Engineer: The target is a stretch of human DDX59, a probable ATP-dependent RNA helicase, and the binder is a nanobody.

Target sequence: NVRQIILWVEDPAKKKKLFEILNDKKLFKPPVLVFVDCKLGADLLSEAVQKITGLKSISIHSEKSQIERKNILKGLLEGDYEVVVSTGVLGRGLDLISVRLVVNFDMPSSMDEYVHQIGRVGRLGQNGTAITFINNNSKRLFWDIAKRVKPTGSILPPQLLNSP

Starting binder: QVQLQESGGGLVQPGSSLRLSCAASGFTFDNENMHWVRQAPGKGPEWVSSINGSGGDTNYATSVKGRFSISRDNPSKTLYLQMNSLRPEDSAVYYCARYGHDSGRYELSGFDYRGQGTQVTVSS

Predicted complex (target, then binder):
């Protein structure tokens, strides 16, 4: 069971919104998965999370070595990291990990990817939350997002609903 | 608008103690790492100490370790620096600071100094 929250957030405001989410004691249930659309962005954002909030944060993406990725995933399972910032769908190890909170810092480029990313939440009967930041960069997906999220009862941003 | 206001400096003799305060507003103070940075005349800024949002994780420059203690009171939005065993080398304007994060998508900017600082002068 996954509560899907869609927030209208312009790119320069995304960090501030993420830090607000990570400070919200009702939402923040580590470990938290944060998805971004580029590898350098994952590295930079994980550093920003650590420096601003002090939370144990690490990035994972395809340019990390196979050994390093396995160690990061092992550390995530053992509770060594509170926030993991990743590009796209991770390797098989992360498929086994269930979390209570996912943040799509960048909206994925397809609804298939969106479904896979929010699928990290609420596995094995656990409740969880997926929060997705959206703006005009993902305009072509607005209909698909509204169709999926509106039946869940979540309030959609008016900027998405009123898009020309 | 981020506001930081430092106070508590003064002119003291070597070996003395001072407690600096920084009143913060305009951001979510409770969740952000805070820093003390000092700047002596004609020198660049020098990082002194940091503390995480909850107050449980502190770090210090080697030049002040064992003498200075950083703390925070989140209900009053106030950052502190207790300075003991002061030396002439500690003379500087002291600023509280945070990393800037109001622009760019992923990256931080440098330290965001919003206050006037507070002058500490240690002279025999």
């Amino acid at each position: 069971n996954v509560r899907q929250i869609i927030l209208w957030v312009e790119d320069p405001a995304k960090k501030k919104k993420l830090f607000e989410i990570l400070n919200d004691k009702k939402l923040f249930k580590p470990p938290v998965l944060v998805f971004v659309d580029c590898k350098l962005g994952a590295d930079l954002l994980s550093e920003a999370v650590q420096k601003i909030t002090g939370l144990k944060s690490i990035s994972i993406h395809s340019e990390k070595s196979q050994i390093e990725r396995k160690n990061i995933l092992k550390g995530l399972l053992e509770g060594d990291y509170e926030v993991v910032v990743s590009t796209g769908v991770l390797g098989r190890g992360l498929d086994l990990i269930s979390v209570r909170l996912v943040v799509n810092f960048d909206m994925p480029s397809s609804m298939d990817e969106y479904v896979h990313q929010i699928g990290r939440v609420g596995r094995l009967g656990q409740n969880g939350t997926a929060i997705t930041f959206i703006n005009n960069n993902s305009k072509r997906l607005f209909w698909d997002i509204a169709k999926r999220v509106k039946p869940t009862g979540s309030i959609l941003p008016p900027q998405l609903l009123n898009s020309p | 608008q981020v506001q930081l206001q430092e106070s508590g400096g003064g002119l003291v003799q070597p070996g003395s103690s001072l407690r600096l305060s920084c009143a913060a507003s305009g951001f979510t103070f409770d969740n952000e790492n805070m820093h003390w940075v000092r700047q002596a005349p004609g020198k660049g800024p020098e990082w002194v100490s940091s503390i995480n949002g909850s107050g449980g994780d502190t770090n210090y420059a080697t030049s002040v370790k064992g003498r200075f203690s950083i703390s925070r009171d989140n209900p009053s939005k106030t950052l502190y620096l207790q300075m003991n065993s002061l030396r002439p080398e500690d003379s500087a304007v002291y600023y509280c600071a945070r990393y800037g994060h109001d622009s760019g998508r992923y990256e931080l900017s440098g330290f965001d100094y919003r206050g006037q600082g507070t002058q500490v002068t240690v002279s025999s």

What does the site look like?

Analyst: It is built from helices and neighboring loops. On the target, Phe19, Leu44, Leu45, Ile52 and Phe105 offer nonpolar surface, among lysines and the acidic Asp11, Asp37 and Asp106. Numbering runs sequentially along each chain, with no antibody scheme. All structures here, and all verdicts on whether binding rises, falls or holds, are computed rather than measured.

Engineer: The first step changes histidine 101 to glycine in the binder's CDR3. The histidine lies against the target's Lys15, Phe19 and Ile52. What happens?

Analyst: The variant is a far poorer predicted binder, with no reliable placement on the target. Glycine removes the side chain and makes the loop more flexible, and either could be responsible. The starting design remains the parent, the best so far on which each step builds.

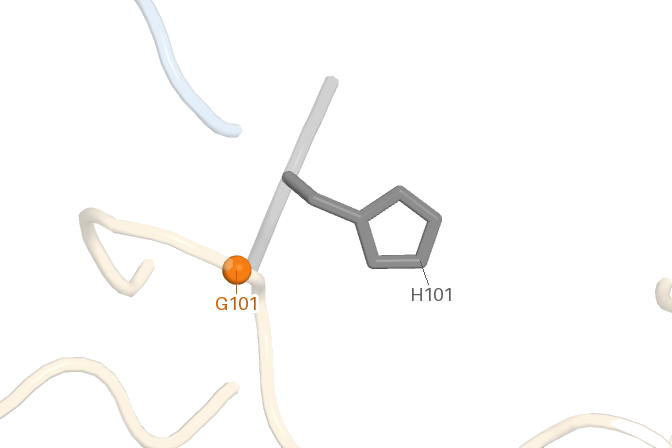
Histidine 101 to glycine, with the parent overlaid on the new pose; close-ups show old side chains in gray, new ones in orange and any target residues in blue. The close-ups each come from a single predicted structure, whose polar contacts are dashed; the description keeps to bonds found in a majority of the models.

Engineer: Next are asparagine 52 to arginine in CDR2 and histidine 101 to tyrosine. Asn52 has no consistent partner, while His101 meets the target's Lys15, Phe19 and Ile52.

Analyst: The pair is predicted to strengthen binding and becomes the parent. Arg52 hydrogen-bonds to the backbone of target Thr53 and rests on Gly54. Tyr101 keeps the histidine's partners and adds target Lys16, although binder Glu32 eases off target Ile52. The longer arginine and larger ring probably reach more surface, but neither can be credited alone.

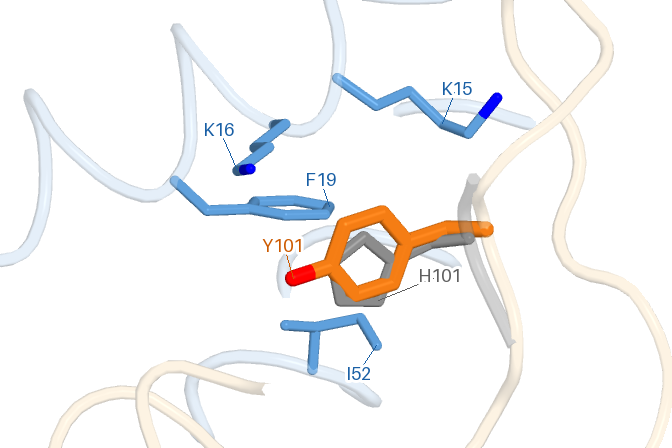
Histidine 101 to tyrosine, with target Lys15, Lys16, Phe19 and Ile52.

Engineer: What about asparagine 33 to glutamine with arginine 105 to asparagine? Asn33, in CDR1, hydrogen-bonds to the target backbone at Lys51 and Ile52. Arg105, in CDR3, forms salt bridges with target Asp11, Asp37 and Asp106.

Analyst: Predicted binding is about the same, so the parent stays. Gln33 keeps those hydrogen bonds and adds packing against target Thr53 and Gly54. Asn105 loses the salt bridges and only grazes the surface. A gain at one position may offset a loss at the other, or both effects may be small.

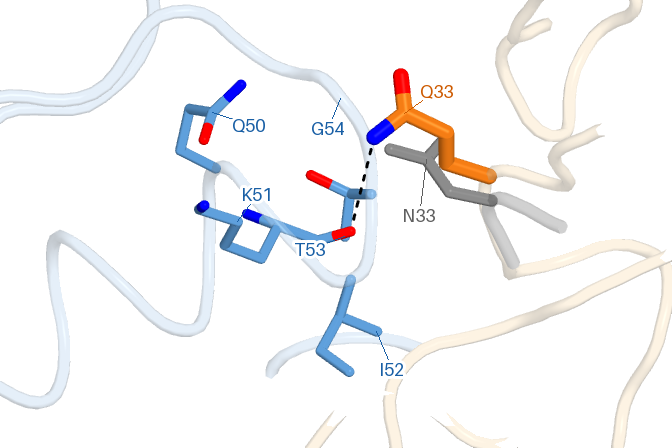
Asparagine 33 to glutamine, beside the target stretch from Gln50 to Gly54.

Engineer: Now take glutamate 32 to phenylalanine in CDR1 and tyrosine 99 to glutamine in CDR3. Glu32 just brushes target Ile52, and Tyr99 leans on target Lys51.

Analyst: The calculation strongly disfavors this pair, and it is dropped. No dependable pose emerges. An aromatic ring can cover the hydrocarbon part of a lysine, so losing Tyr99 is a plausible cause, but Phe32 could contribute.

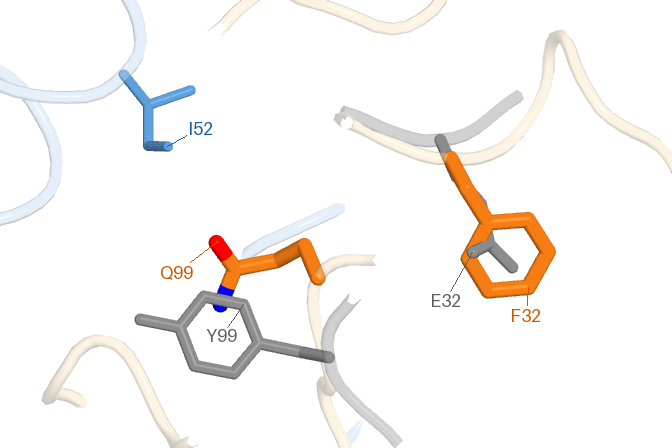
Glutamate 32 to phenylalanine and tyrosine 99 to glutamine, with target Ile52 and the parent overlaid on the new pose.

Engineer: Suppose we combine tyrosine 101 to histidine with arginine 105 to asparagine. The tyrosine covers target Lys15, Lys16, Phe19 and Ile52, and the arginine pairs with the target's aspartates.

Analyst: That is expected to be a much weaker binder, and the parent is kept. Its position is too uncertain to read contacts from. Asn105 is tolerated alongside Gln33 when Tyr101 is present, which points toward the histidine, or toward weakening both CDR3 contact points at once.

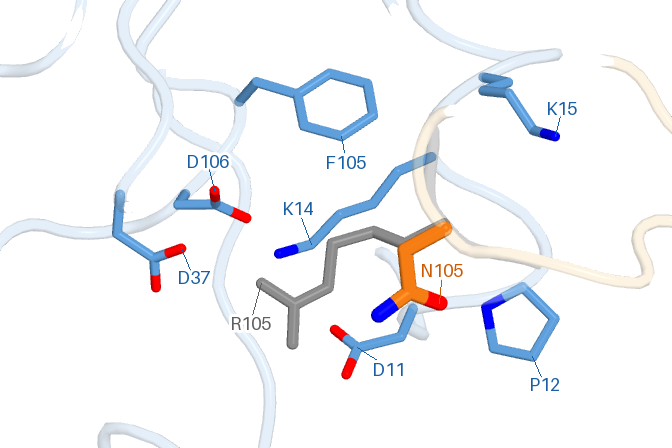
Arginine 105 to asparagine, with target residues including Asp11, Lys14, Asp37 and Asp106.

Engineer: Another step pairs tyrosine 99 to histidine with tyrosine 101 to histidine. These rings sit on the target's Lys51 and the patch around its Phe19, respectively.

Analyst: Together they are predicted to be severely damaging, and neither is retained. The model finds no convincing arrangement for the complex. Histidine is smaller and more polar than tyrosine, so it may cover these surfaces less well.

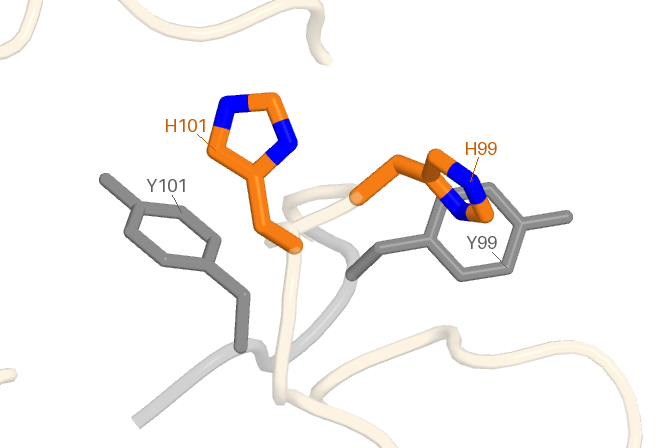
Tyrosine 99 to histidine and tyrosine 101 to histidine, with the parent superimposed on the new pose.

Engineer: And tyrosine 99 to tryptophan with tyrosine 101 to histidine, starting from those same contacts?

Analyst: This too is a far poorer predicted binder without a trustworthy pose, so the parent stands. A larger ring at 99 does not rescue a His101 design. The shared histidine is a suspect in these three steps, but it never changes alone, and the starting design does dock with it.

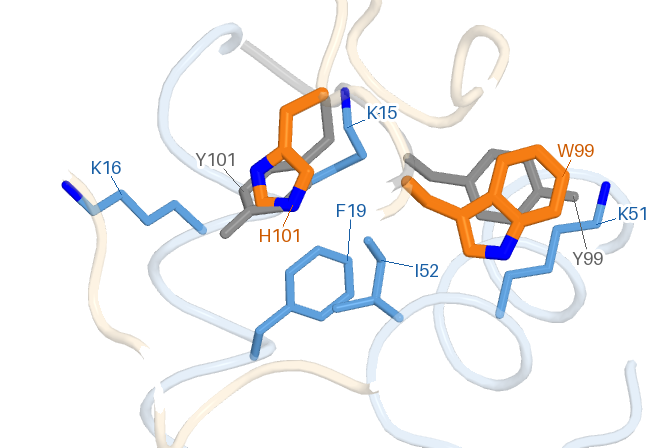
Tyrosine 99 to tryptophan and tyrosine 101 to histidine, with target Lys15, Lys16, Phe19, Lys51 and Ile52.

Engineer: In CDR1, what do asparagine 31 to aspartate and glutamate 32 to tyrosine do? Asn31 rests against target Asn23, while Glu32 hardly reaches target Ile52.

Analyst: They are favored by the calculation, and both enter the parent. Asp31 still meets Asn23, and Tyr32 now packs against Ile52. Binder Asn33 also settles onto target Thr53 and Gly54. A ring probably suits the nonpolar isoleucine better than a carboxylate does, though Asp31 may share the credit. Since an aromatic fits here, Gln99 looks the likelier problem in the earlier pair with Phe32.

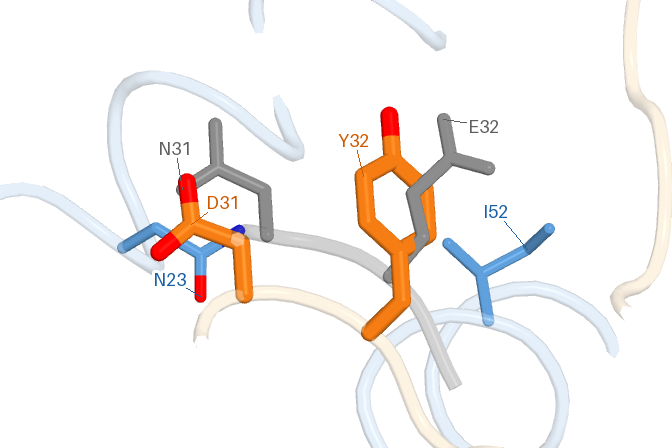
Asparagine 31 to aspartate and glutamate 32 to tyrosine, with target Asn23 and Ile52.

Engineer: Then comes asparagine 33 to serine. The asparagine's side chain bonds to the backbone of target Lys51, its main chain bonds to that of Ile52, and it touches Thr53 and Gly54.

Analyst: Serine is predicted to weaken binding sharply and is not kept. It holds the main-chain bond to Ile52, but trades the Lys51 bond for one to the Gly54 backbone and loses the packing. Farther away, binder Glu107 leaves target Leu44, and binder Arg105 stops packing against target Lys14. The new bond may favor a shifted fit that costs CDR3 contact.

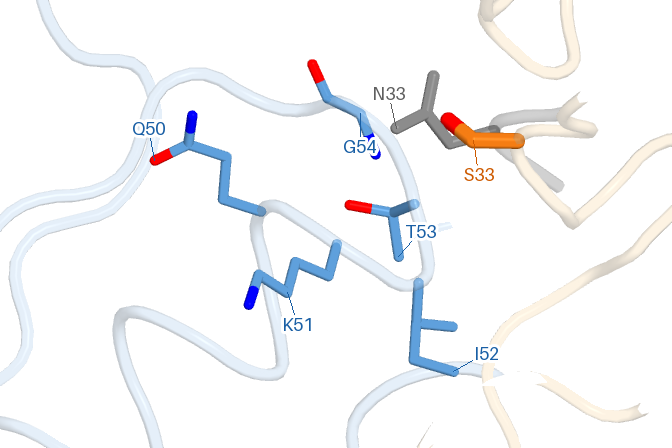
Asparagine 33 to serine, with target Gln50 through Gly54.

Engineer: How does asparagine 33 to valine compare, replacing those same interactions?

Analyst: It is predicted to be tolerated, with no clear change, so the parent keeps asparagine. Val33 preserves the main-chain bond and lies against target Lys51, Ile52 and Thr53, while binder Arg105 loses its salt bridge to target Asp11. The side-chain hydrogen bond at 33 appears dispensable, perhaps because nonpolar contact can replace it.

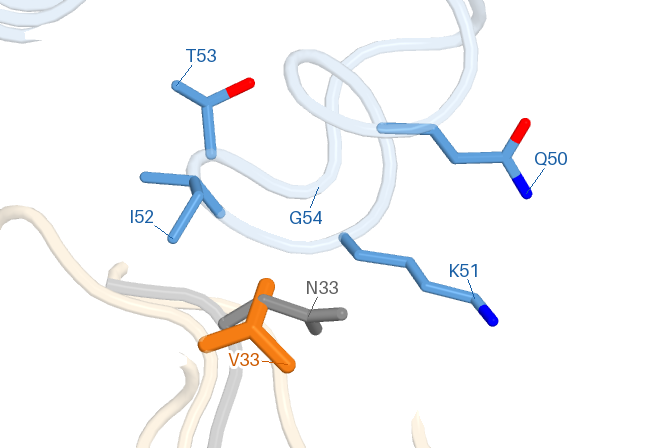
Asparagine 33 to valine, near target Lys51, Ile52 and Thr53.

Engineer: What about asparagine 33 to alanine, against that same target stretch from Lys51 to Gly54?

Analyst: Alanine gives a better predicted binder, which becomes the parent. Ala33 keeps the main-chain bond to target Ile52 and touches Thr53. Binder Gly53 gains a backbone-to-backbone hydrogen bond with target Thr53, and binder Leu108 reaches target Glu47. A methyl group may let the backbones approach closely. Small size alone cannot explain it, given serine, whose hydroxyl may demand a different arrangement.

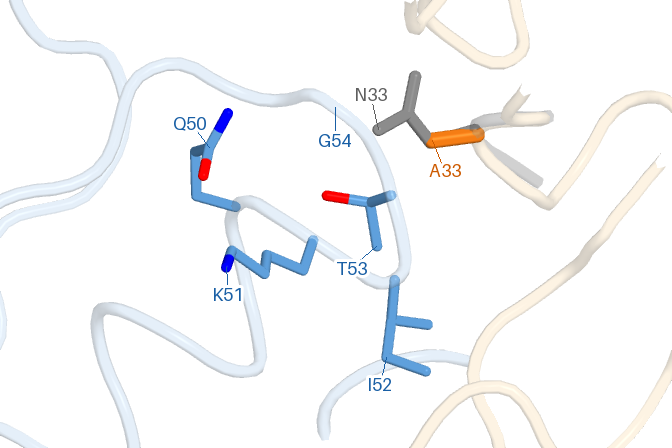
Asparagine 33 to alanine, alongside target Gln50 through Gly54.

Engineer: In CDR3, consider tyrosine 106 to methionine. The tyrosine nestles among target Val36, Cys38, Gly41, Leu44, Leu45 and Phe105, and hydrogen-bonds to Asp37 and Asp106.

Analyst: The mutant is expected to be a weaker binder, so tyrosine stays. Met106 touches only target Leu44, Leu45 and Phe105, and the hydrogen bonds disappear. This pocket seems to favor a ring for its nonpolar walls and a hydroxyl for its aspartates, and methionine supplies neither.

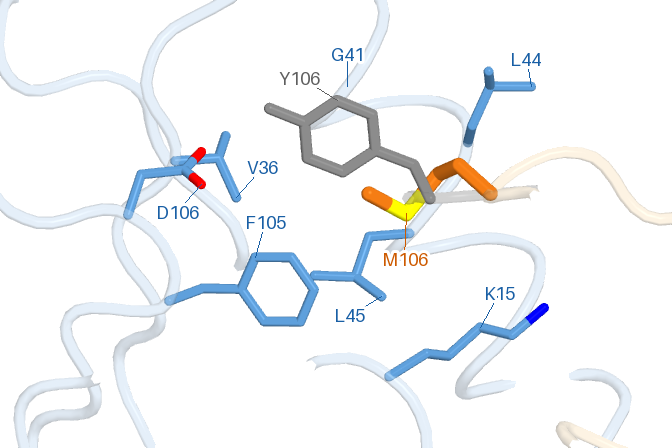
Tyrosine 106 to methionine, with target residues including Val36, Leu44, Leu45, Phe105 and Asp106.

Engineer: What follows from arginine 105 to histidine? The arginine bridges to target Asp11, Asp37 and Asp106, but also sits near the positive Lys14.

Analyst: Predicted binding is essentially unchanged, and the parent is retained. His105 packs against Asp11 and Lys14 and hydrogen-bonds to Asp106, while binder Tyr106 loses its bond to target Asp37. The salt bridges may be worth less than they look, since arginine pays for shedding water and for approaching a like charge.

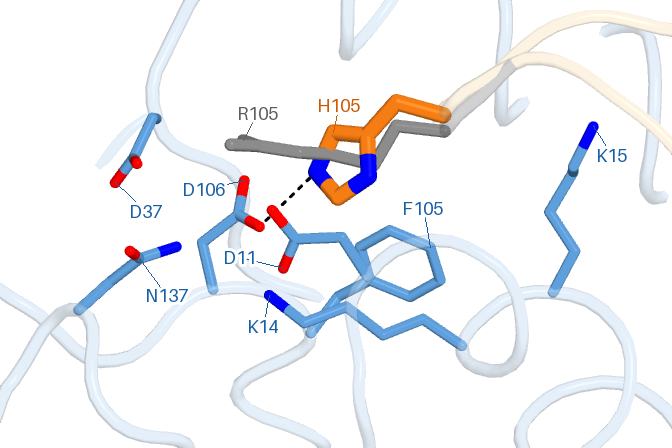
Arginine 105 to histidine, with target residues including Asp11, Lys14, Asp37 and Asp106.

Engineer: And arginine 52 to lysine? In this parent, Arg52 lies on target Gly54 and forms a salt bridge with Glu82.

Analyst: The calculation rates the two about equally, so arginine stays. Lys52 keeps both interactions and adds target Leu55. Elsewhere, binder Asp102 gains a salt bridge to target Lys15, while binder Asp31 loses a hydrogen bond to target Asn23. Either long, positive side chain seems to serve.

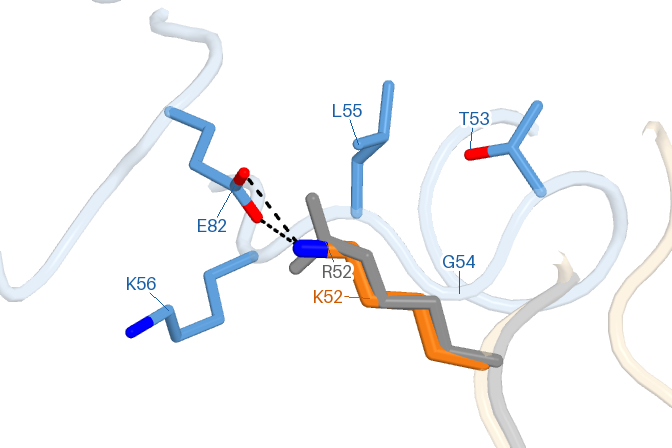
Arginine 52 to lysine, with target Thr53 through Lys56 and Glu82.

Engineer: Which design ranks highest overall?

Analyst: The one carrying Asp31, Tyr32, Ala33, Arg52 and Tyr101. It is a far better predicted binder than the start, and its interface is modelled with confidence.

Its sequence: QVQLQESGGGLVQPGSSLRLSCAASGFTFDDYAMHWVRQAPGKGPEWVSSIRGSGGDTNYATSVKGRFSISRDNPSKTLYLQMNSLRPEDSAVYYCARYGYDSGRYELSGFDYRGQGTQVTVSS

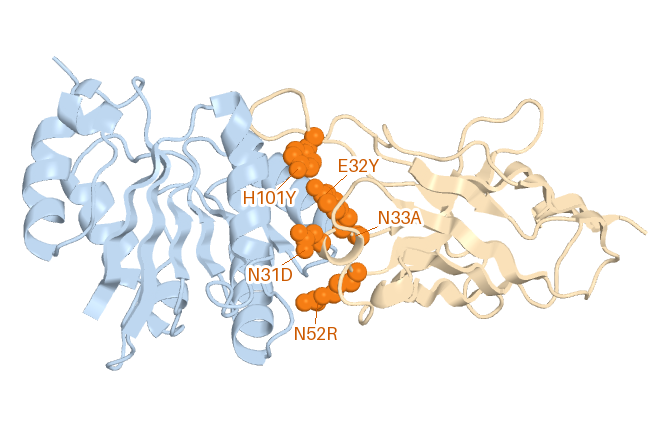
The final complex, with the target pale blue, the binder pale orange and side chains that differ from the start as orange spheres.

Engineer: So what does this target want from a binder?

Analyst: The predictions favor tyrosines in CDR3: Tyr106 in the pocket by target Leu44 and Asp106, Tyr101 over target Phe19, and probably Tyr99 on target Lys51. That loop's backbone also hydrogen-bonds to target Lys15. In CDR1, they favor Asp31 together with Tyr32, and alanine at 33, where the backbones meet. Position 52 suits arginine or lysine near target Glu82, and 105 accepts arginine or histidine. They disfavor glycine at 101, serine at 33, methionine at 106, and each of the paired mutations that give up Tyr99 or Tyr101.